# Reading a minibinder interface on a YceI-like protein

A histidine on one of the target's strands meets two aspartates from the binder, with hydrophobic side chains lining the surface next to it. The target is a lipid/polyisoprenoid-binding YceI-like domain-containing protein from Bacteroidota, and its partner is a 75-residue helical minibinder.

Target sequence: MNTKKWTLDPAHTNIQFKAKHLMITTVTGNFSSFSGSVETEGDDFSTGKFSFTADVSSISTGSTDRDNHLKSDDFFNVESFPHLTFVGSEIIKVDGDEFELHGEMTIRDVTKPVVLKVEIGGVAVDPWGNTKAGFSFKSKLNRKDFGLKFHVVNEAGNLLVSDEIKLEGEVQLGIAEAV

Starting binder: DEGYTEAQQDKIIKELEDILNKPPEEAAPLYEIIYSKEFRRILGTPAKQLTQAQKQTVDKVADGAMMLGAKAARQ

Structure prediction before any mutation:
């Protein structure tokens, strides 16, 4: 068995987070600057070791004022904690193409175990002969577990922005050049 | 989603008031919105039935209360 290294293709990857306002409307945001890699035994992603990093300063929610507030010390504090990271190493088959990816997420100075629900789209060769792999993922996290508070009274804060944050995305991987 | 009951609307408006109780000069427009009949109608309406303008009002209130509440708490 040989180890393959896959690199996340940012041009064909989207990663979104979603929260609720007053439990009525949905705010959707994304990170525009990120990187990631996976190491596998052959094409077997069940053996994968996953690594992902996003630049928190690249956050965009469609409102400049909201984005600036999210980057301040009231929330992400990008001056002190510029990166959000995920490291995944345990994959559990659920059904067919559906898997759970268990790993650790670090936001600010807090690292917590998280589970991503993954649907694998398979491995294919693109028109230029490059091997690609695709998958989608979903996860839920509680923002307060990572200290993501707005310094507002807790019950009122749960009303304004939901504690539950949905993370969702579609990821494309390509084969990395030998290191 | 069936929207908020009248009792829930009263509670939500009271909690918004509490967040805004020491606002900078920008809070006056938010008080006008949260006391309006339109805002109560929005809270009582299932989310999927809201117009885009009504959704923008929800987001404006939530964003404003969060930012002004955080500013007040830091003082």
């Amino acid at each position: 068995m040989n180890t393959k290294k896959w690199t996340l293709d940012p041009a064909h990857t989207n990663i979104q987070f979603k929260a609720k306002h007053l439990m009525i409307t949905t705010v959707t945001g994304n990170f525009s600057s990120f990187s990631g890699s996976v190491e596998t035994e052959g094409d077997d992603f069940s053996t994968g070791k996953f690594s992902f990093t996003a630049d928190v300063s690249s956050i965009s929610t469609g409102s400049t004022d909201r984005d600036n507030h999210l980057k301040s010390d009231d929330f992400f504090n990008v001056e002190s904690f510029p990166h959000l990271t995920f490291v995944g190493s345990e994959i559990i088959k659920v059904d067919g193409d559906e898997f759970e990816l268990h790993g650790e997420m670090t936001i600010r100075d807090v690292t917590k175990p998280v589970v991503l629900k993954v649907e694998i789209g398979g491995v294919a060769v693109d028109p230029w002969g490059n091997t690609k792999a695709g998958f989608s993922f979903k996860s839920k996290l509680n923002r307060k577990d990572f200290g993501l508070k707005f310094h507002v009274v807790n019950e009122a804060g749960n009303l304004l922005v939901s504690d539950e944050i949905k993370l969702e995305g579609e990821v494309q991987l390509g084969i990395a050049e030998a290191v | 989603d069936e929207g908020y009951t009248e009792a829930q609307q009263d509670k939500i408006i009271k909690e918004l008031e509490d967040i805004l109780n020491k606002p900078p000069e920008e809070a006056a427009p938010l008080y006008e919105i949260i006391y309006s009949k339109e805002f109560r109608r929005i809270l009582g309406t299932p989310a999927k039935q809201l117009t885009q303008a009504q959704k923008q009002t929800v987001d404006k209130v939530a964003d404003g209360a969060m930012m002004l509440g955080a500013k007040a708490a830091r003082q």

All structures and binding outcomes here come from computation, not measurement. That histidine is target H21, and binder helix 4 runs across it. Each design swaps binder residues in the reference, meaning the best design so far, and is compared with it.

## A70->S

Suppose someone swaps in A70->S. Is that an upgrade for binding?

Result: Yes, a predicted upgrade, and it becomes the reference. On helix 4, both alanine and serine only graze target H69, D74, F150, H151 and V152. A hydroxyl may suit this partly polar patch, although no new hydrogen bond appears at this stage.

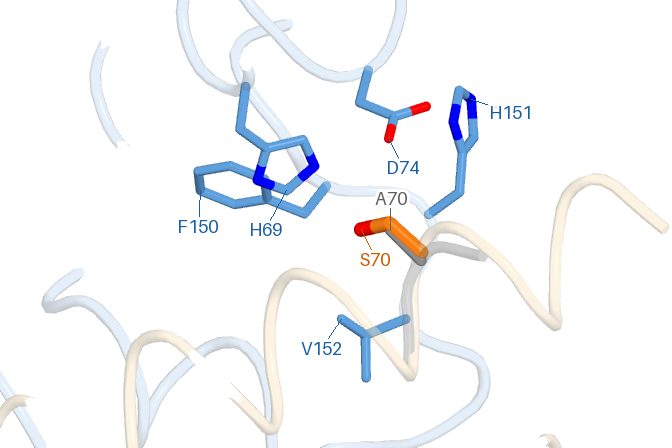
A70->S, with the old side chain gray, the new one orange, and target H69, D74, F150, H151 and V152 blue. Each close-up shows one of several predicted models, with close polar atoms joined by dashes; only those that persist from model to model count as bonds in the text.

## P23->L

Where does P23->L land relative to the reference?

Result: Above it in predicted binding, so the swap is kept. Neither residue at this loop position holds a contact with the target, and binder R74 loses its salt bridge to target D73. The contacts do not explain the gain.

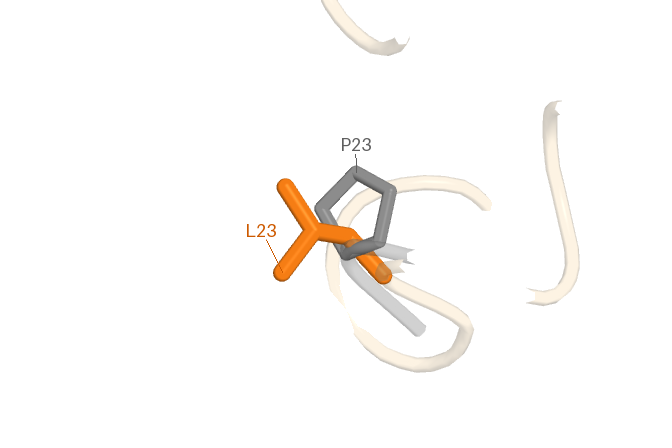
P23->L, with no target residue near enough to draw.

## I12->D + E15->L

With I12->D + E15->L, does binding go down?

Result: Yes, predicted binding drops, and the reference stands. On helix 1, position 12 still rests against target L159, while L15 fits more closely than glutamate against target E155, A156 and L159. Binder Y4 loses its packing with target I24. Putting a charge against leucine may be costly, but neither swap is tested alone.

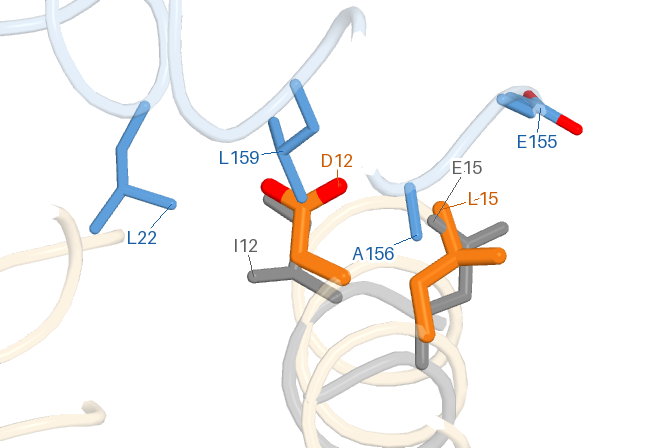
I12->D + E15->L, with target L22, E155, A156 and L159.

## Y35->R + M67->Y

Would skipping Y35->R + M67->Y mean missing a better binder?

Result: No, it is predicted to bind about the same, and it is set aside. Position 35, on helix 2, has no lasting target contact either way. On helix 4, methionine lies against target D65, R66 and H69, whereas tyrosine keeps only H69.

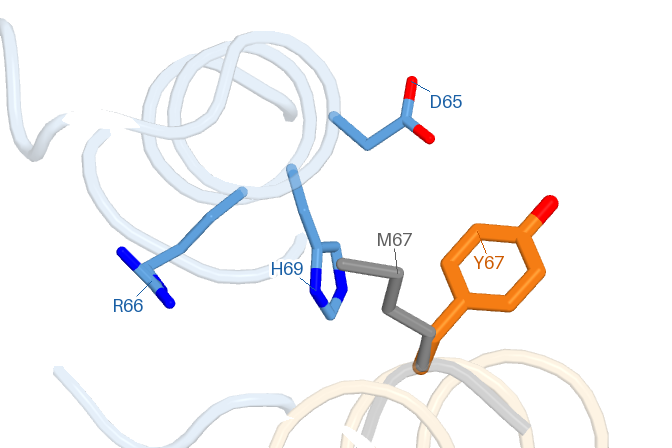
M67->Y beside target D65, R66 and H69.

## E32->K

Is E32->K likely to hurt the interaction?

Result: No, the modelled interaction stays about the same, and the reference is unchanged. Neither side chain at this helix 2 position engages the target, which probably explains why reversing the charge matters so little.

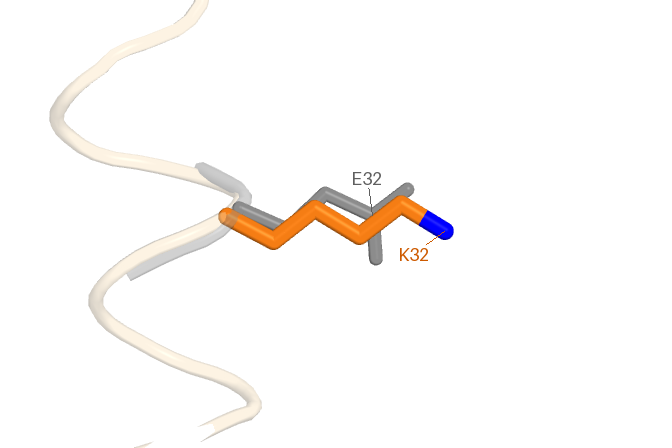
E32->K, with no target residue within drawing range.

## V61->M + D63->A

If the binder carries V61->M + D63->A, does binding get stronger?

Result: No, it is predicted to weaken greatly, so both helix 4 swaps are discarded. Alanine cannot replace the hydrogen bond from binder D63 to target H21, or its salt bridge with target R66. M61 also loses valine's light touch on target L22. The missing polar bonds are the likelier cause, though the pair cannot establish that.

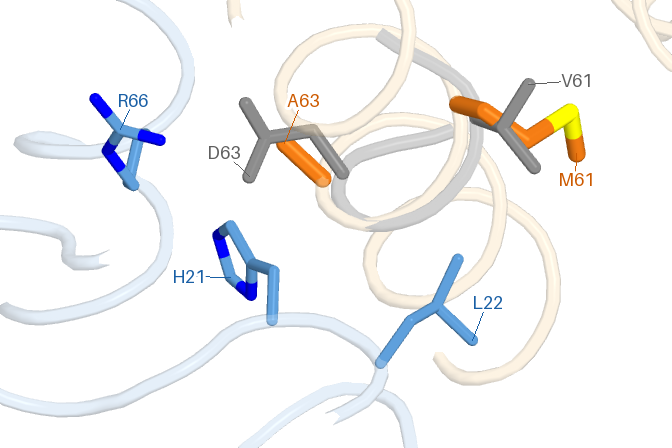
V61->M + D63->A, with target H21, L22 and R66.

## L43->H

Suppose someone swaps in L43->H. Is that an upgrade?

Result: No, a large predicted downgrade, and it is not kept. Leucine on helix 3 only brushes target I24. The variant cannot be placed reliably on the target, so its contacts are unknown. A polar ring might disturb the binder's own packing, but that is speculation.

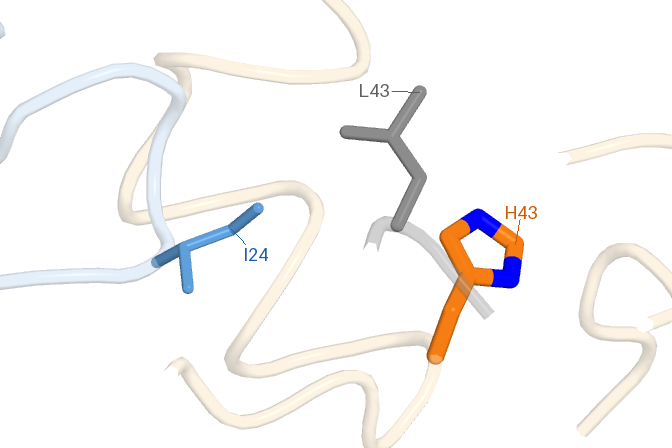
L43->H laid onto the earlier design's pose, beside target I24.

## Y35->R

Where does Y35->R alone land relative to the reference?

Result: On par in predicted binding, so tyrosine stays. Neither residue makes sustained contact with the target from helix 2. Read alongside the earlier pair, this suggests that M67->Y is also roughly neutral.

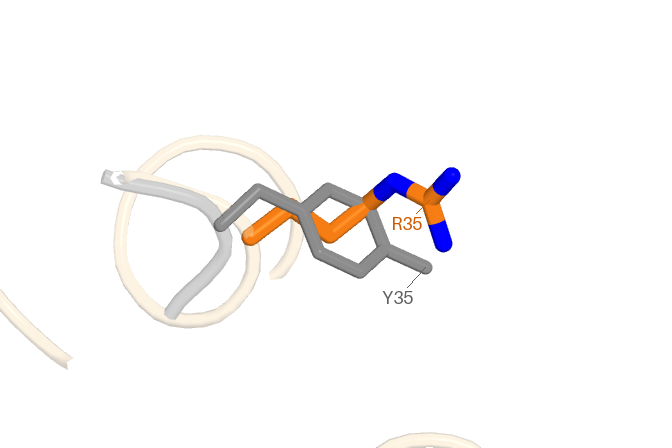
Y35->R, with no target residue close enough to show.

## D59->T

With D59->T, does binding go down?

Result: Yes, predicted binding drops sharply, and aspartate stays. From helix 4, it hydrogen-bonds to target H21 and T25, whereas threonine merely skims them and target R66. Binder D63 also loses its bond to that histidine, suggesting that the two aspartates work as a unit. A new hydrogen bond between binder S70 and target D74 apparently cannot compensate.

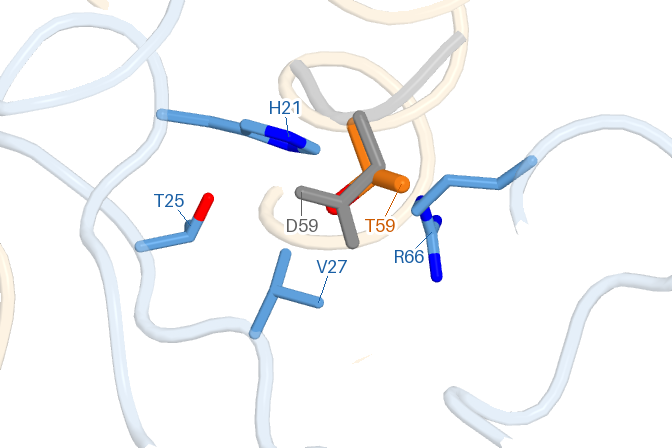
D59->T, with target H21, T25, V27 and R66.

## V58->M

Would leaving out V58->M mean missing a better binder?

Result: No, computed binding declines steeply, so it is left out. Valine on helix 4 nestles among target H21, L22, I24 and T25. Methionine keeps the last three but loses the histidine. Both side chains are hydrophobic, so valine's compact, branched shape is probably what fits here.

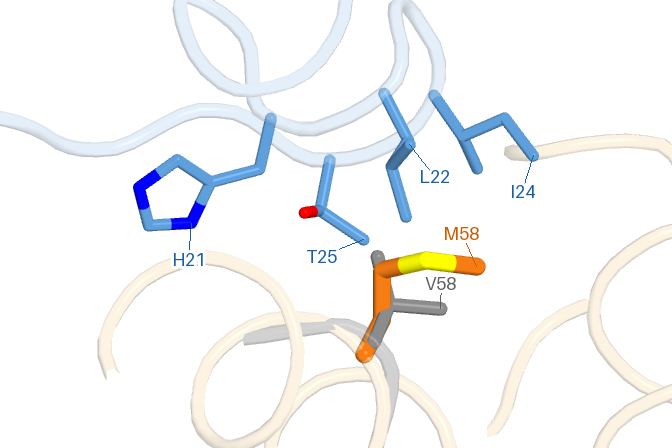
V58->M among target H21, L22, I24 and T25.

## M67->Y + G69->A

Is M67->Y + G69->A likely to hurt the interaction?

Result: No, it is expected to help, and both swaps enter the reference. Tyrosine again keeps target H69 while giving up target D65 and R66. Glycine lightly touches target H151 and V152, alanine only the latter, and binder R74 gains packing against target H151.

Alanine may steady helix 4, since it favors helices more than glycine does. The earlier neutral outcome with tyrosine points toward G69->A, but the gain could require both swaps.

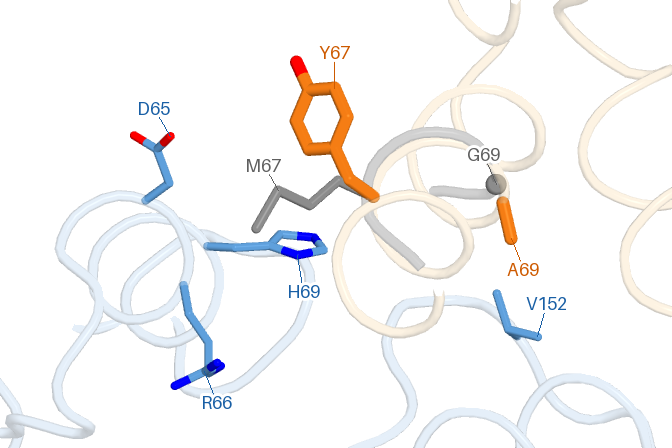
M67->Y + G69->A, with target D65, R66, H69 and V152.

## Y4->R

If the binder carries Y4->R, does binding get stronger?

Result: No, it is predicted to weaken, and the reference stands. This loop tyrosine lies against target I24 and hydrogen-bonds to the backbone of target L22. Arginine keeps the packing but not the bond. Farther away, binder S70 loses the hydrogen bond it makes in the reference to the backbone of target F150. Either loss may contribute.

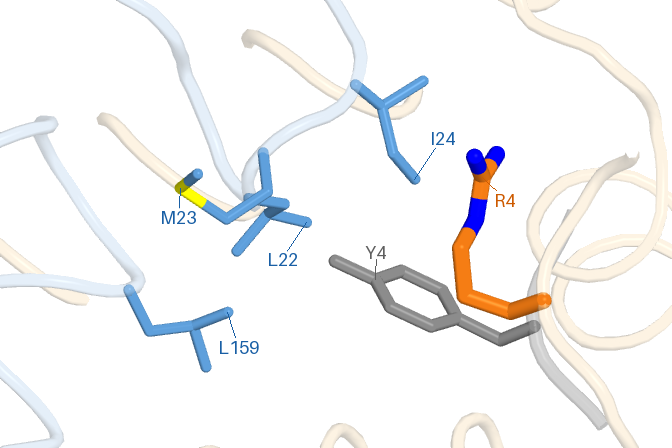
Y4->R, with target L22, M23, I24 and L159.

## K55->T

Suppose someone swaps in K55->T. Is that an upgrade?

Result: No, the prediction is more of a wash, and lysine stays. Both residues lean on target T25 from helix 4, so this contact seems to need neither lysine's length nor its charge.

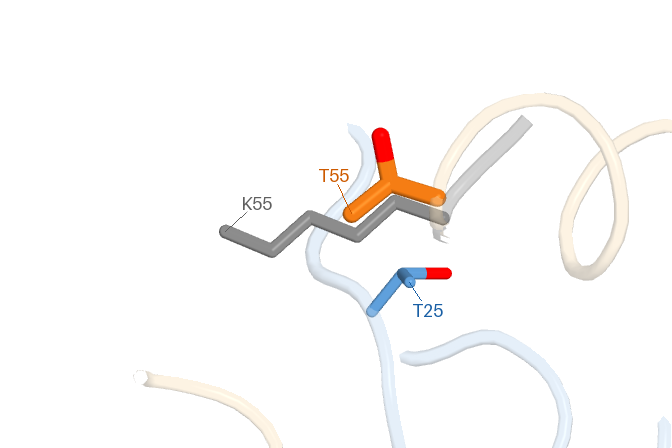
K55->T beside target T25.

## S70->G + R74->K

Where does S70->G + R74->K land relative to the reference?

Result: Below it in predicted binding, so neither swap is kept. Near the end of helix 4, glycine gives up serine's packing against target D74 and F150 and its bond to the latter's backbone. Lysine retains the salt bridge with target D74 and adds one with target D73, but loses arginine's contact with target H151. Looser packing or a more flexible helix could be responsible, and the two swaps cannot be separated.

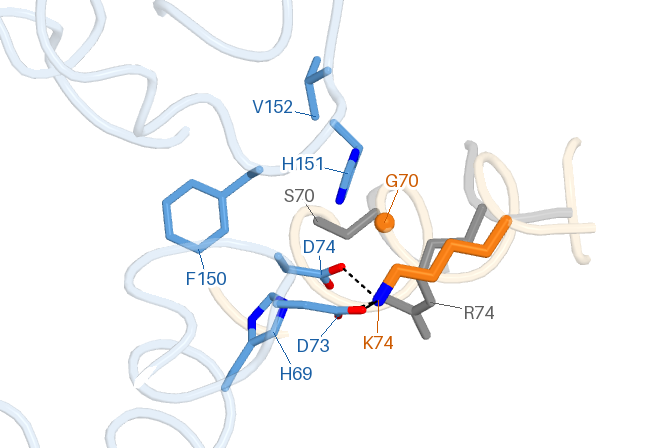
S70->G + R74->K, with target H69, D73, D74, F150, H151 and V152.

## Y4->L

With Y4->L, does binding go down?

Result: Yes, modelled binding drops, and the loop keeps its tyrosine. Leucine still meets target I24 but loses the bond to the backbone of target L22, and binder V58 loses its packing with target H21. Arginine and leucine both forfeit that backbone bond, which suggests that tyrosine's reach and hydroxyl matter.

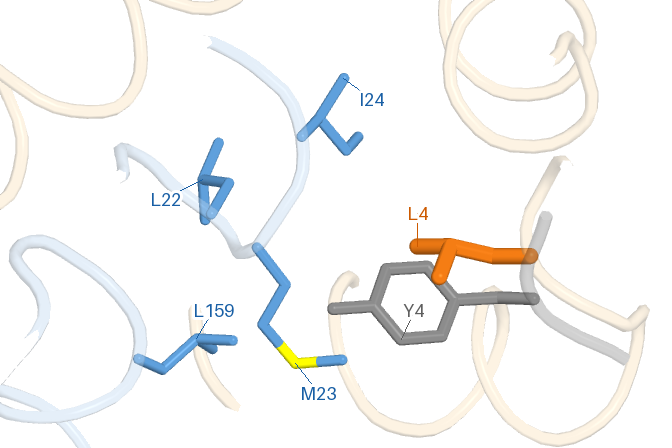
Y4->L, with target L22, M23, I24 and L159.

## What this target wants from a binder

The best design carries A70->S + P23->L + M67->Y + G69->A and is predicted to bind far better than the starting binder, with a confidently modelled interface.

Final binder: DEGYTEAQQDKIIKELEDILNKLPEEAAPLYEIIYSKEFRRILGTPAKQLTQAQKQTVDKVADGAMYLASKAARQ

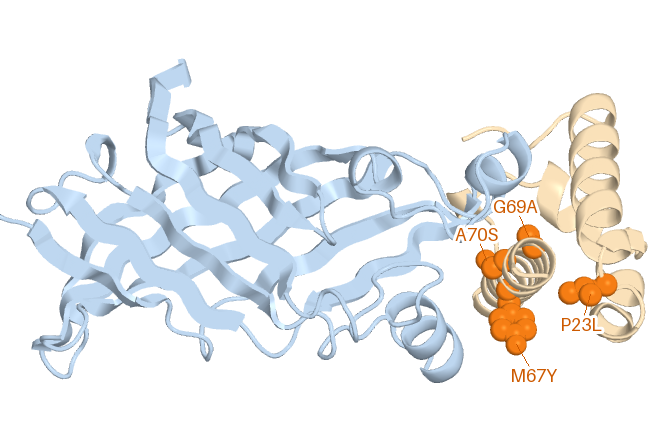
The final complex, with the target pale blue, the binder pale orange and the side chains that differ from the start as orange spheres.

The predictions favor a helix that surrounds target H21 with a compact valine at binder position 58 and aspartates at 59 and 63, which also reach target T25 and R66 respectively. Binder I12, I19, A65 and M66 cover the hydrophobic patch around target L159 and L160, while tyrosine at binder position 4 supplies both packing and a bond to the target backbone.

Toward the end of helix 4, they favor a small hydroxyl-bearing residue at 70 and the combination of Y67 and A69, with binder R74 bridging to target D74. Leucine is preferred at binder positions 23 and 43 despite little or no target contact, while 32, 35 and 55 tolerate the swaps tried.

The predictions argue against threonine at 59, methionine at 58, histidine at 43, and arginine or leucine at 4. Less certainly, because the evidence comes from paired swaps, they discourage a negative charge at 12, removing the carboxylate at 63, and glycine at 70.